Client: The target is a DUF433 domain-containing protein from Cyanophyceae. Its site mixes greasy helical side chains with charged and amide groups, so a binder has to cover the former without stranding the latter away from water.

The target sequence is: MTFITDTPVTWQYLDIDAQNQATIANSRVSVAQLIQEKHAHGWSPEELHFQHPEISLAAIYSALSYYYTYQHQIDAQIAQEQEKIQNLQADLITMRVGHHTADFQQMLQQKRQQQPG

The starting minibinder, 81 residues long, is: SPKWPPASNRFPYALLNRLIPLMRLYVAGRIAADPGASDAEIDRRIRSLEQLIADLRDLIDNAPRPTMDQIVDRIRAWMRQ

Structure prediction before any mutation:
Amino acid sequence: MTFITDTPVTWQYLDIDAQNQATIANSRVSVAQLIQEKHAHGWSPEELHFQHPEISLAAIYSALSYYYTYQHQIDAQIAQEQEKIQNLQADLITMRVGHHTADFQQMLQQKRQQQPG
Amino acid sequence: SPKWPPASNRFPYALLNRLIPLMRLYVAGRIAADPGASDAEIDRRIRSLEQLIADLRDLIDNAPRPTMDQIVDRIRAWMRQ
């Protein structure tokens, strides 16, 4: 017989897995994604709703509440993802030493006449 | 359906749009690093980039839960080709 008494916290509008990864219900958008967009653009909850019109404002506030409940863990996940992205960007740029975007644009213009599919 | 803001403003489309110019620079650097490359080899690298971009857009549009790791891993795998 289980008691206790600890009733699990439920988050309306969120699908939360066993690792506390949260996604907006009936959506492909995660809480971490919303937070990254909010911080990158300085968006309010209302602007998040405008940018994700399929997500209700109620679901957005539930996602924000979930974020602030687990903020340290979610911020750590976001920082790790940002570090991976920064490292990828650095590796992509390493090959360009001595080259400019204009050279690539010229190469693409030359190839347009070959009509890739 | 209602008019929505362009998908390009949403993560991860915003990330992809920032990465595409860098992927183009990467291809240009690979081509420049091999001055003996044939036109066919250059064409293959350009087509490979175009295919990667199309695959990443398809992932973002159609996968049930696209992740940043999936995008990063795809680009990294492509860089090893």

Consultant: All structures and outcomes here are computed predictions, not measurements. The binder's first and third helices lie against target Ile85, Leu88 and Leu92. Its second helix reaches target Phe104 and Leu108, and its backbone hydrogen-bonds to target Arg28.

Client: What happens with glutamate in place of Asp43 and alanine in place of Arg76 on the binder?

Consultant: Computed binding holds level, so the starting design stays. Position 43, in the second helix, has no steady target contact either way. In the third helix, Arg76 lies against target Leu88 and forms a salt bridge with target Asp91, whereas alanine only grazes the leucine. New salt bridges to target Asp15 and Lys84 may compensate.

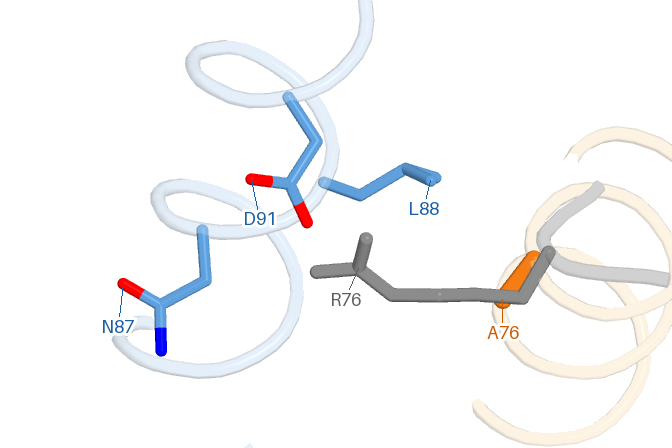
Alanine (orange) in place of Arg76 (gray), with target Asn87, Leu88 and Asp91 in blue. Each close-up shows one of several predicted models, with close polar atoms joined by dashes; a bond that most other predictions lack is treated as absent in the text.

Client: And asparagine in place of Arg65, with tyrosine in place of Val72?

Consultant: Computed binding goes down sharply. Arg65, in a loop, originally brushes target Thr23, and Val72, in the third helix, sits against target Leu88. The mutant cannot be placed reliably on the target, so its contacts are unknown. A tyrosine ring may be too large for the valine's space, but the two edits are not separated.

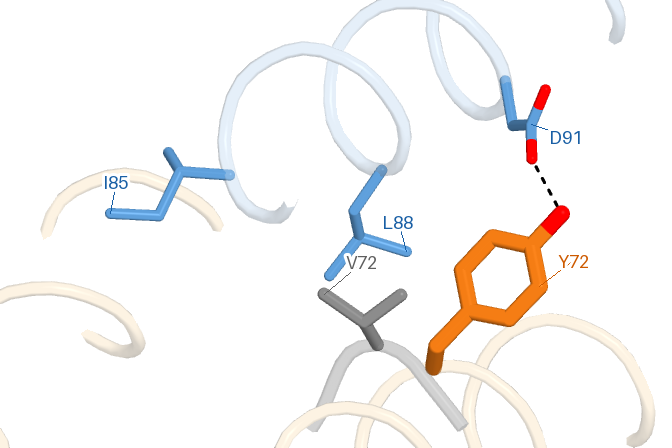
Tyrosine in place of Val72, with target Ile85, Leu88 and Asp91.

Client: What about alanine in place of Leu22?

Consultant: There is little change in computed binding. This first-helix leucine touches target Gln89, Leu92 and Ile93. Alanine still reaches the two hydrophobic residues, which may be enough.

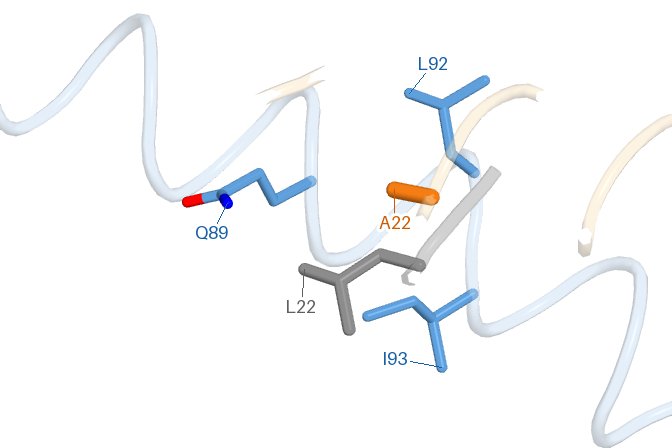
Alanine in place of Leu22, with target Gln89, Leu92 and Ile93.

Client: How about phenylalanine in place of Tyr26, plus methionine in place of Arg30?

Consultant: This first-helix pair leaves computed binding about where it is. Phenylalanine covers target Leu92 and Met95 as tyrosine does, suggesting that the hydroxyl is dispensable. Arg30 rests on target Met95, while its replacement only skims that residue and target Arg96.

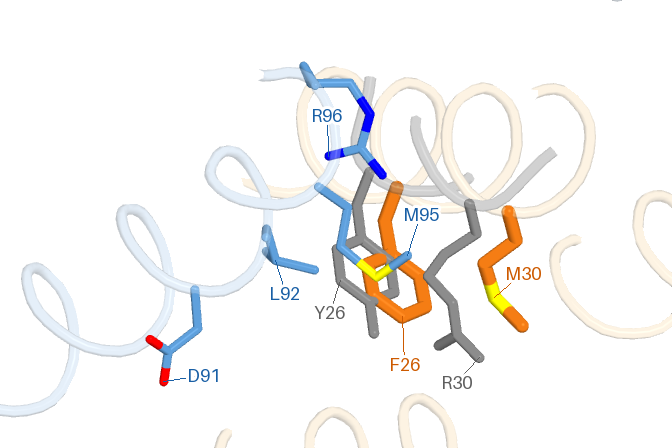
Phenylalanine in place of Tyr26 and methionine in place of Arg30, with target Asp91, Leu92, Met95 and Arg96.

Client: What does glutamate in place of Met79 do?

Consultant: It sends computed binding down. Met79, in the third helix, lies across target Asp91 and Leu92. Glutamate makes only glancing contact with target Asp91 and Met95, and some packing on target Phe104 and Glu81 disappears elsewhere. The likely cost is trading a greasy contact for a negative charge beside another carboxylate.

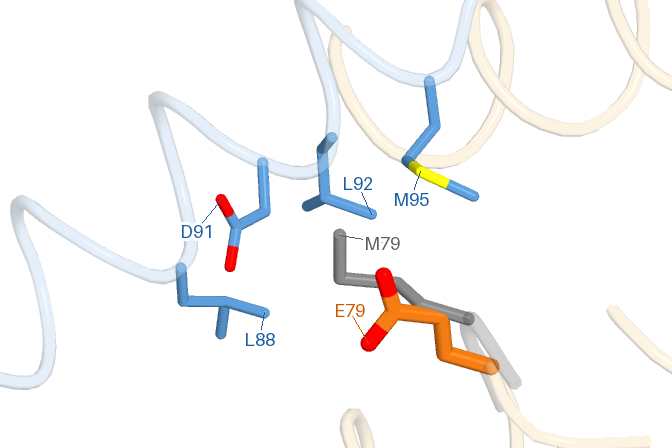
Glutamate in place of Met79, with target Leu88, Asp91, Leu92 and Met95.

Client: And serine in place of Asp69?

Consultant: Computed binding goes up, and this mutant becomes the best design so far. Asp69, in the third helix, forms a salt bridge with target Lys84, whereas serine lightly touches target Glu81 and Lys84. Binder Asp73 takes over the bridge, binder Val72 gains contact with target Ile85, and binder Asn9 hydrogen-bonds to target Arg28. Removing a negative charge near the target's glutamate may let the helix settle better.

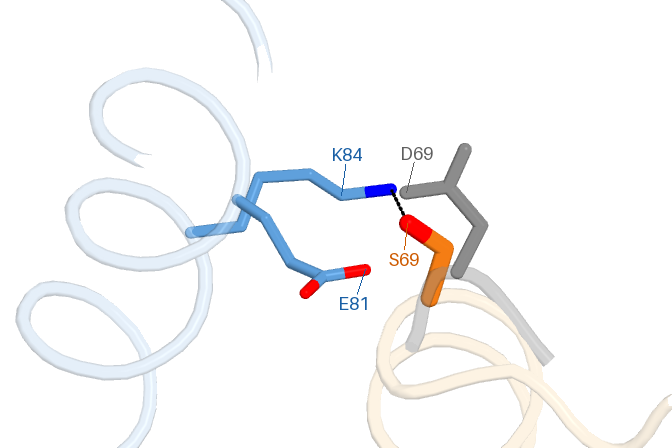
Serine in place of Asp69, with target Glu81 and Lys84.

Client: With Ser69 carried forward, what about isoleucine in place of Ala7?

Consultant: Down goes computed binding. Ala7, early in the first helix, nestles against target His52, but isoleucine finds no lasting partner. Its branching close to the backbone may fit this helical position poorly.

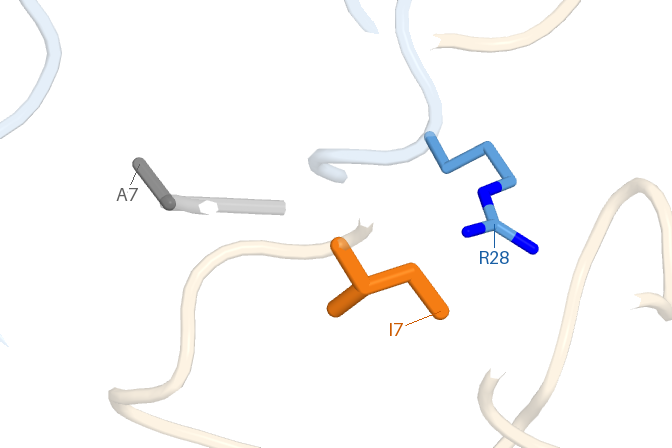
Isoleucine in place of Ala7, with the old binder laid onto the new pose and target Arg28 drawn.

Client: What follows from valine in place of Leu19 and isoleucine in place of Pro35?

Consultant: Computed binding goes a long way down. Leu19, in the first helix, meets target Leu88 and Gln89, while the shorter valine scarcely reaches the glutamine. In a loop, Ile35 gains a backbone hydrogen bond to target Lys111 where proline has no steady contact. The binder shifts, losing contacts with target Arg28, Asp91 and Met95. Either the shortened side chain or a loosened loop could be responsible.

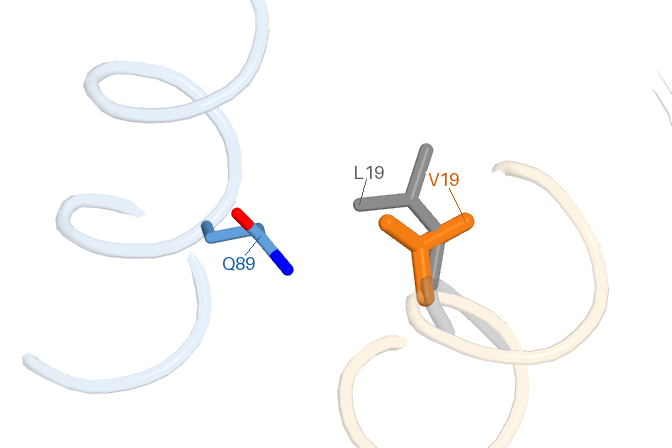
Valine in place of Leu19, with the old binder laid onto the new pose and target Gln89 drawn.

Client: And phenylalanine in place of Pro12?

Consultant: That takes computed binding up, giving a new best design so far. Pro12 has no steady target contact, and phenylalanine only brushes target Gln33, while binder Ala28 gains contact with target Phe104. These contacts explain little. Replacing proline restores a backbone amide hydrogen, which may steady the first helix.

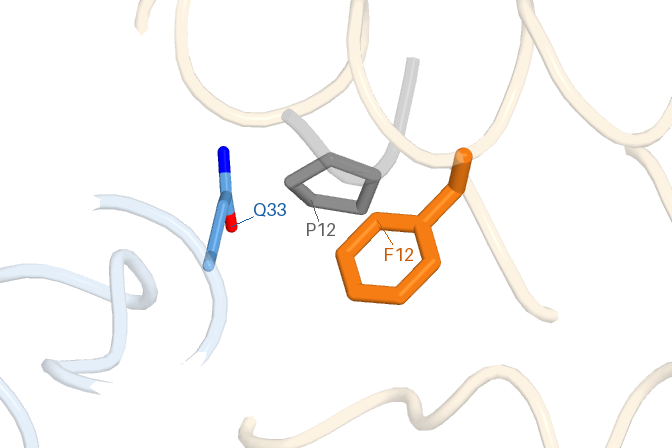
Phenylalanine in place of Pro12, with target Gln33.

Client: Keeping Phe12 too, what about glutamine in place of Arg18?

Consultant: Computed binding hardly moves. This first-helix arginine has no stable partner on the target, and glutamine just grazes target Gln89, so the position seems peripheral.

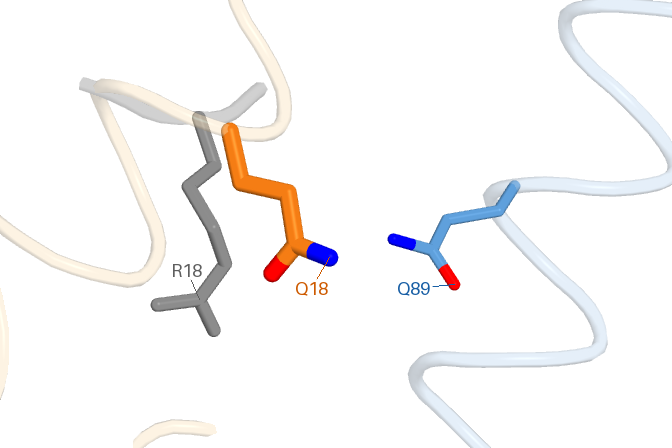
Glutamine in place of Arg18, with target Gln89.

Client: How does glutamate in place of Arg10 fare?

Consultant: The charge reversal leaves computed binding much the same. Arg10, in the first helix, hydrogen-bonds to target Gln51, including its backbone, while glutamate holds no contact. Those bonds may be worth little, or a new salt bridge from binder Arg65 to target Asp15 may offset them.

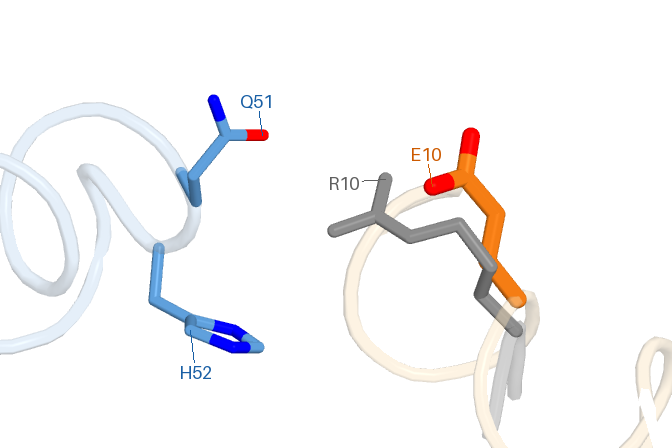
Glutamate in place of Arg10, with target Gln51 and His52.

Client: What about methionine in place of Phe11, together with leucine in place of Met68?

Consultant: With this pair computed binding goes up, making it the best design so far. In the first helix, Met11 keeps the ring's contacts with target Gln33 and Gln36 but leaves target Glu37. In the third, Leu68 still lies against target Glu81 and Ile85 and adds a backbone hydrogen bond to that glutamate. Binder Ser8 gains one to target Gln33, though some other contacts lapse. A flexible methionine may suit this polar patch, but neither edit can be credited alone.

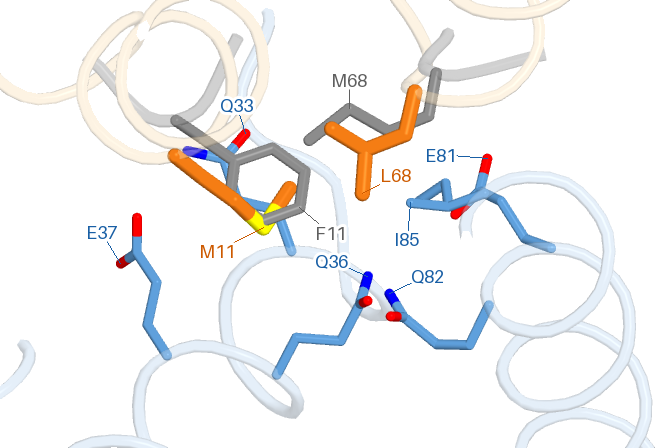
Leucine in place of Met68 and methionine in place of Phe11, with target Gln33, Gln36, Glu37, Glu81, Gln82 and Ile85.

Client: With both carried forward, what does aspartate in place of Glu50 do?

Consultant: It makes no clear difference to computed binding. Neither acid engages the target steadily from this second-helix position, and the charge is conserved.

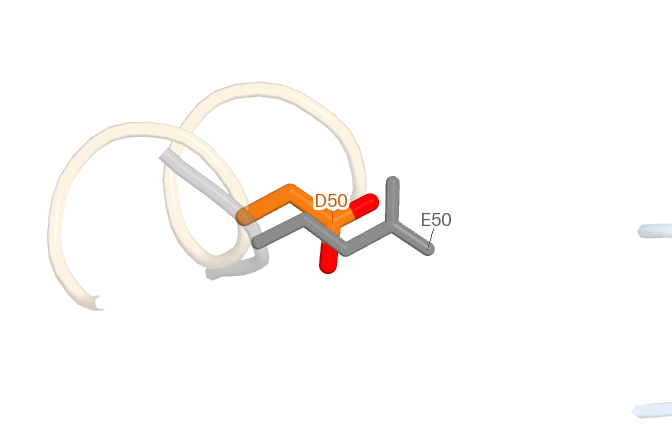
Aspartate in place of Glu50, with no target residue close enough to be drawn.

Client: And leucine in place of Asp73?

Consultant: Computed binding stays about level. The third helix loses its salt bridge to target Lys84, leucine finds no partner, and the backbone bond from binder Leu68 to target Glu81 also goes. Apparently neither polar link is essential.

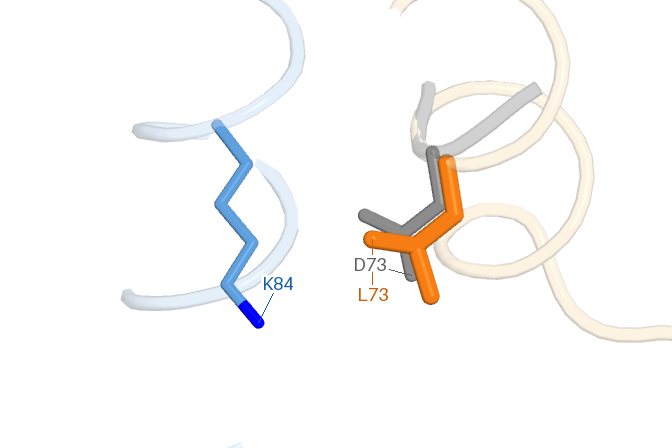
Leucine in place of Asp73, with target Lys84.

Client: What happens with glutamate in place of Ala7?

Consultant: Computed binding is essentially unchanged. Glutamate exchanges alanine's contact with target His52 for one with target Pro53, and sits near the like charge of target Glu54. Since this larger residue is tolerated, isoleucine's problem is more plausibly shape than size alone.

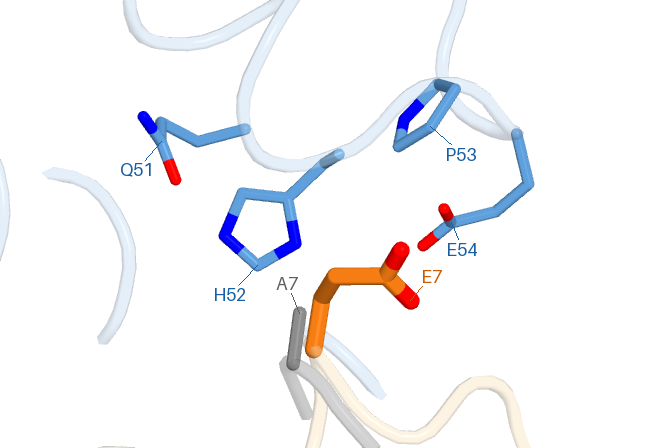
Glutamate in place of Ala7, with target Gln51, His52, Pro53 and Glu54.

Client: How about threonine in place of Arg65?

Consultant: No real shift in computed binding follows. The loop arginine now hydrogen-bonds to target Thr23, and threonine gives that up without a replacement. This tolerance casts suspicion on Tyr72 in the earlier double mutant, although asparagine at 65 is untested alone.

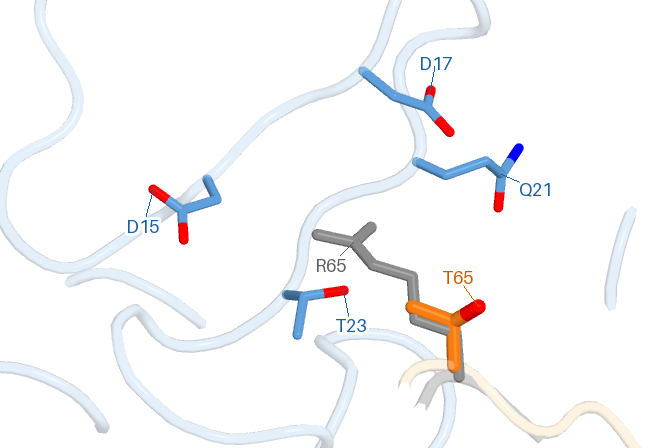
Threonine in place of Arg65, with target Asp15, Asp17, Gln21 and Thr23.

Client: And valine in place of Gly29?

Consultant: Computed binding holds steady. This first-helix glycine skims target Arg96, Val97 and Gly98, whereas valine settles against target Met95. Contacts elsewhere with target Leu92, Val97 and Met107 are lost and one with target Lys111 appears, so the changes may cancel.

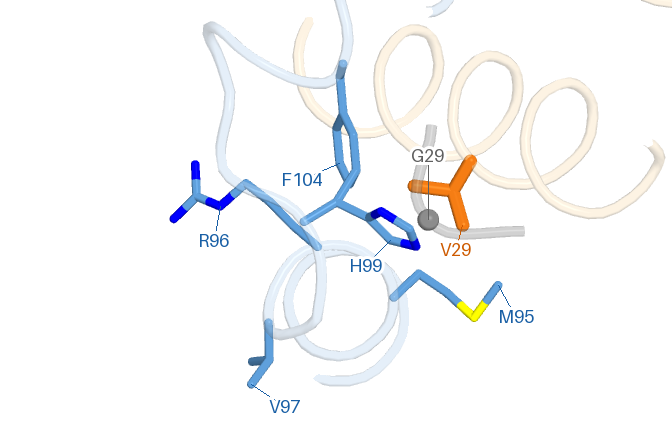
Valine in place of Gly29, with target Met95, Arg96, Val97, His99 and Phe104.

Client: What about serine in place of Leu68?

Consultant: Computed binding remains about the same. Serine keeps contact with target Glu81 but loses the backbone bond to it and the packing against target Ile85. A large hydrophobic side chain seems optional here.

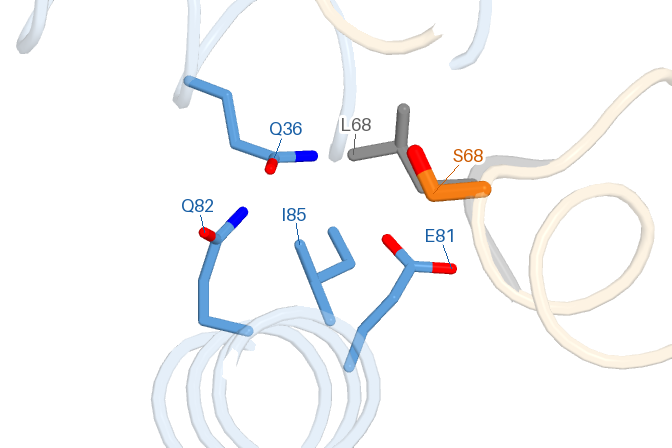
Serine in place of Leu68, with target Gln36, Glu81, Gln82 and Ile85.

Client: Which design is best overall?

Consultant: The one with methionine in place of Phe11, phenylalanine in place of Pro12, leucine in place of Met68 and serine in place of Asp69. Its computed binding is far above that of the start, and its interface is predicted with confidence.

Its sequence is: SPKWPPASNRMFYALLNRLIPLMRLYVAGRIAADPGASDAEIDRRIRSLEQLIADLRDLIDNAPRPTLSQIVDRIRAWMRQ

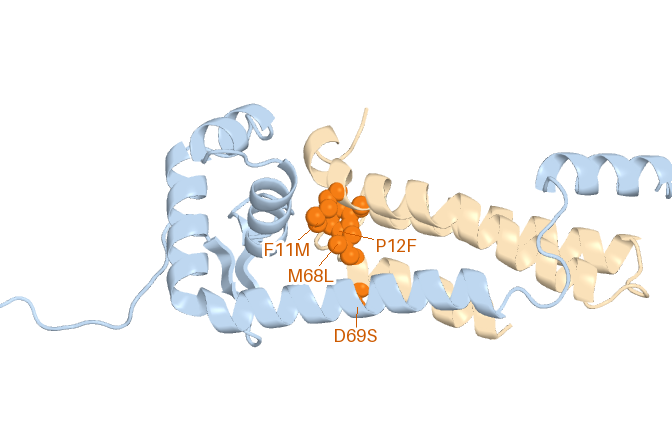
The whole final complex, with the target pale blue, the binder pale orange and side chains that differ from the start as orange spheres.

Client: So what does this target want from a binder?

Consultant: The predictions favor a hydrophobic face along target Ile85, Leu88, Leu92 and Met95, supplied by binder Leu15, Leu19, Met23, Tyr26, Val72, Ile75 and Met79. Beyond it, binder Ile46 covers target Phe104 and Leu108, and the backbone at binder positions 60 and 63 holds target Arg28. Several of these roles rest on modelled contacts alone.

On the binder, they favor an uncharged, greasy side chain at 79, a small neutral serine over aspartate at 69, phenylalanine over proline at 12, and Met11 with Leu68 as a pair. Position 22 can shrink to alanine, either phenylalanine or tyrosine serves at 26, and the polar links from 10, 65, 73 and 76 each appear expendable.

They disfavor glutamate at binder position 79 and isoleucine at 7. The largest drops in computed binding come from Tyr72 with Asn65 and Val19 with Ile35, so keeping Val72, Leu19 and Pro35 is the cautious choice.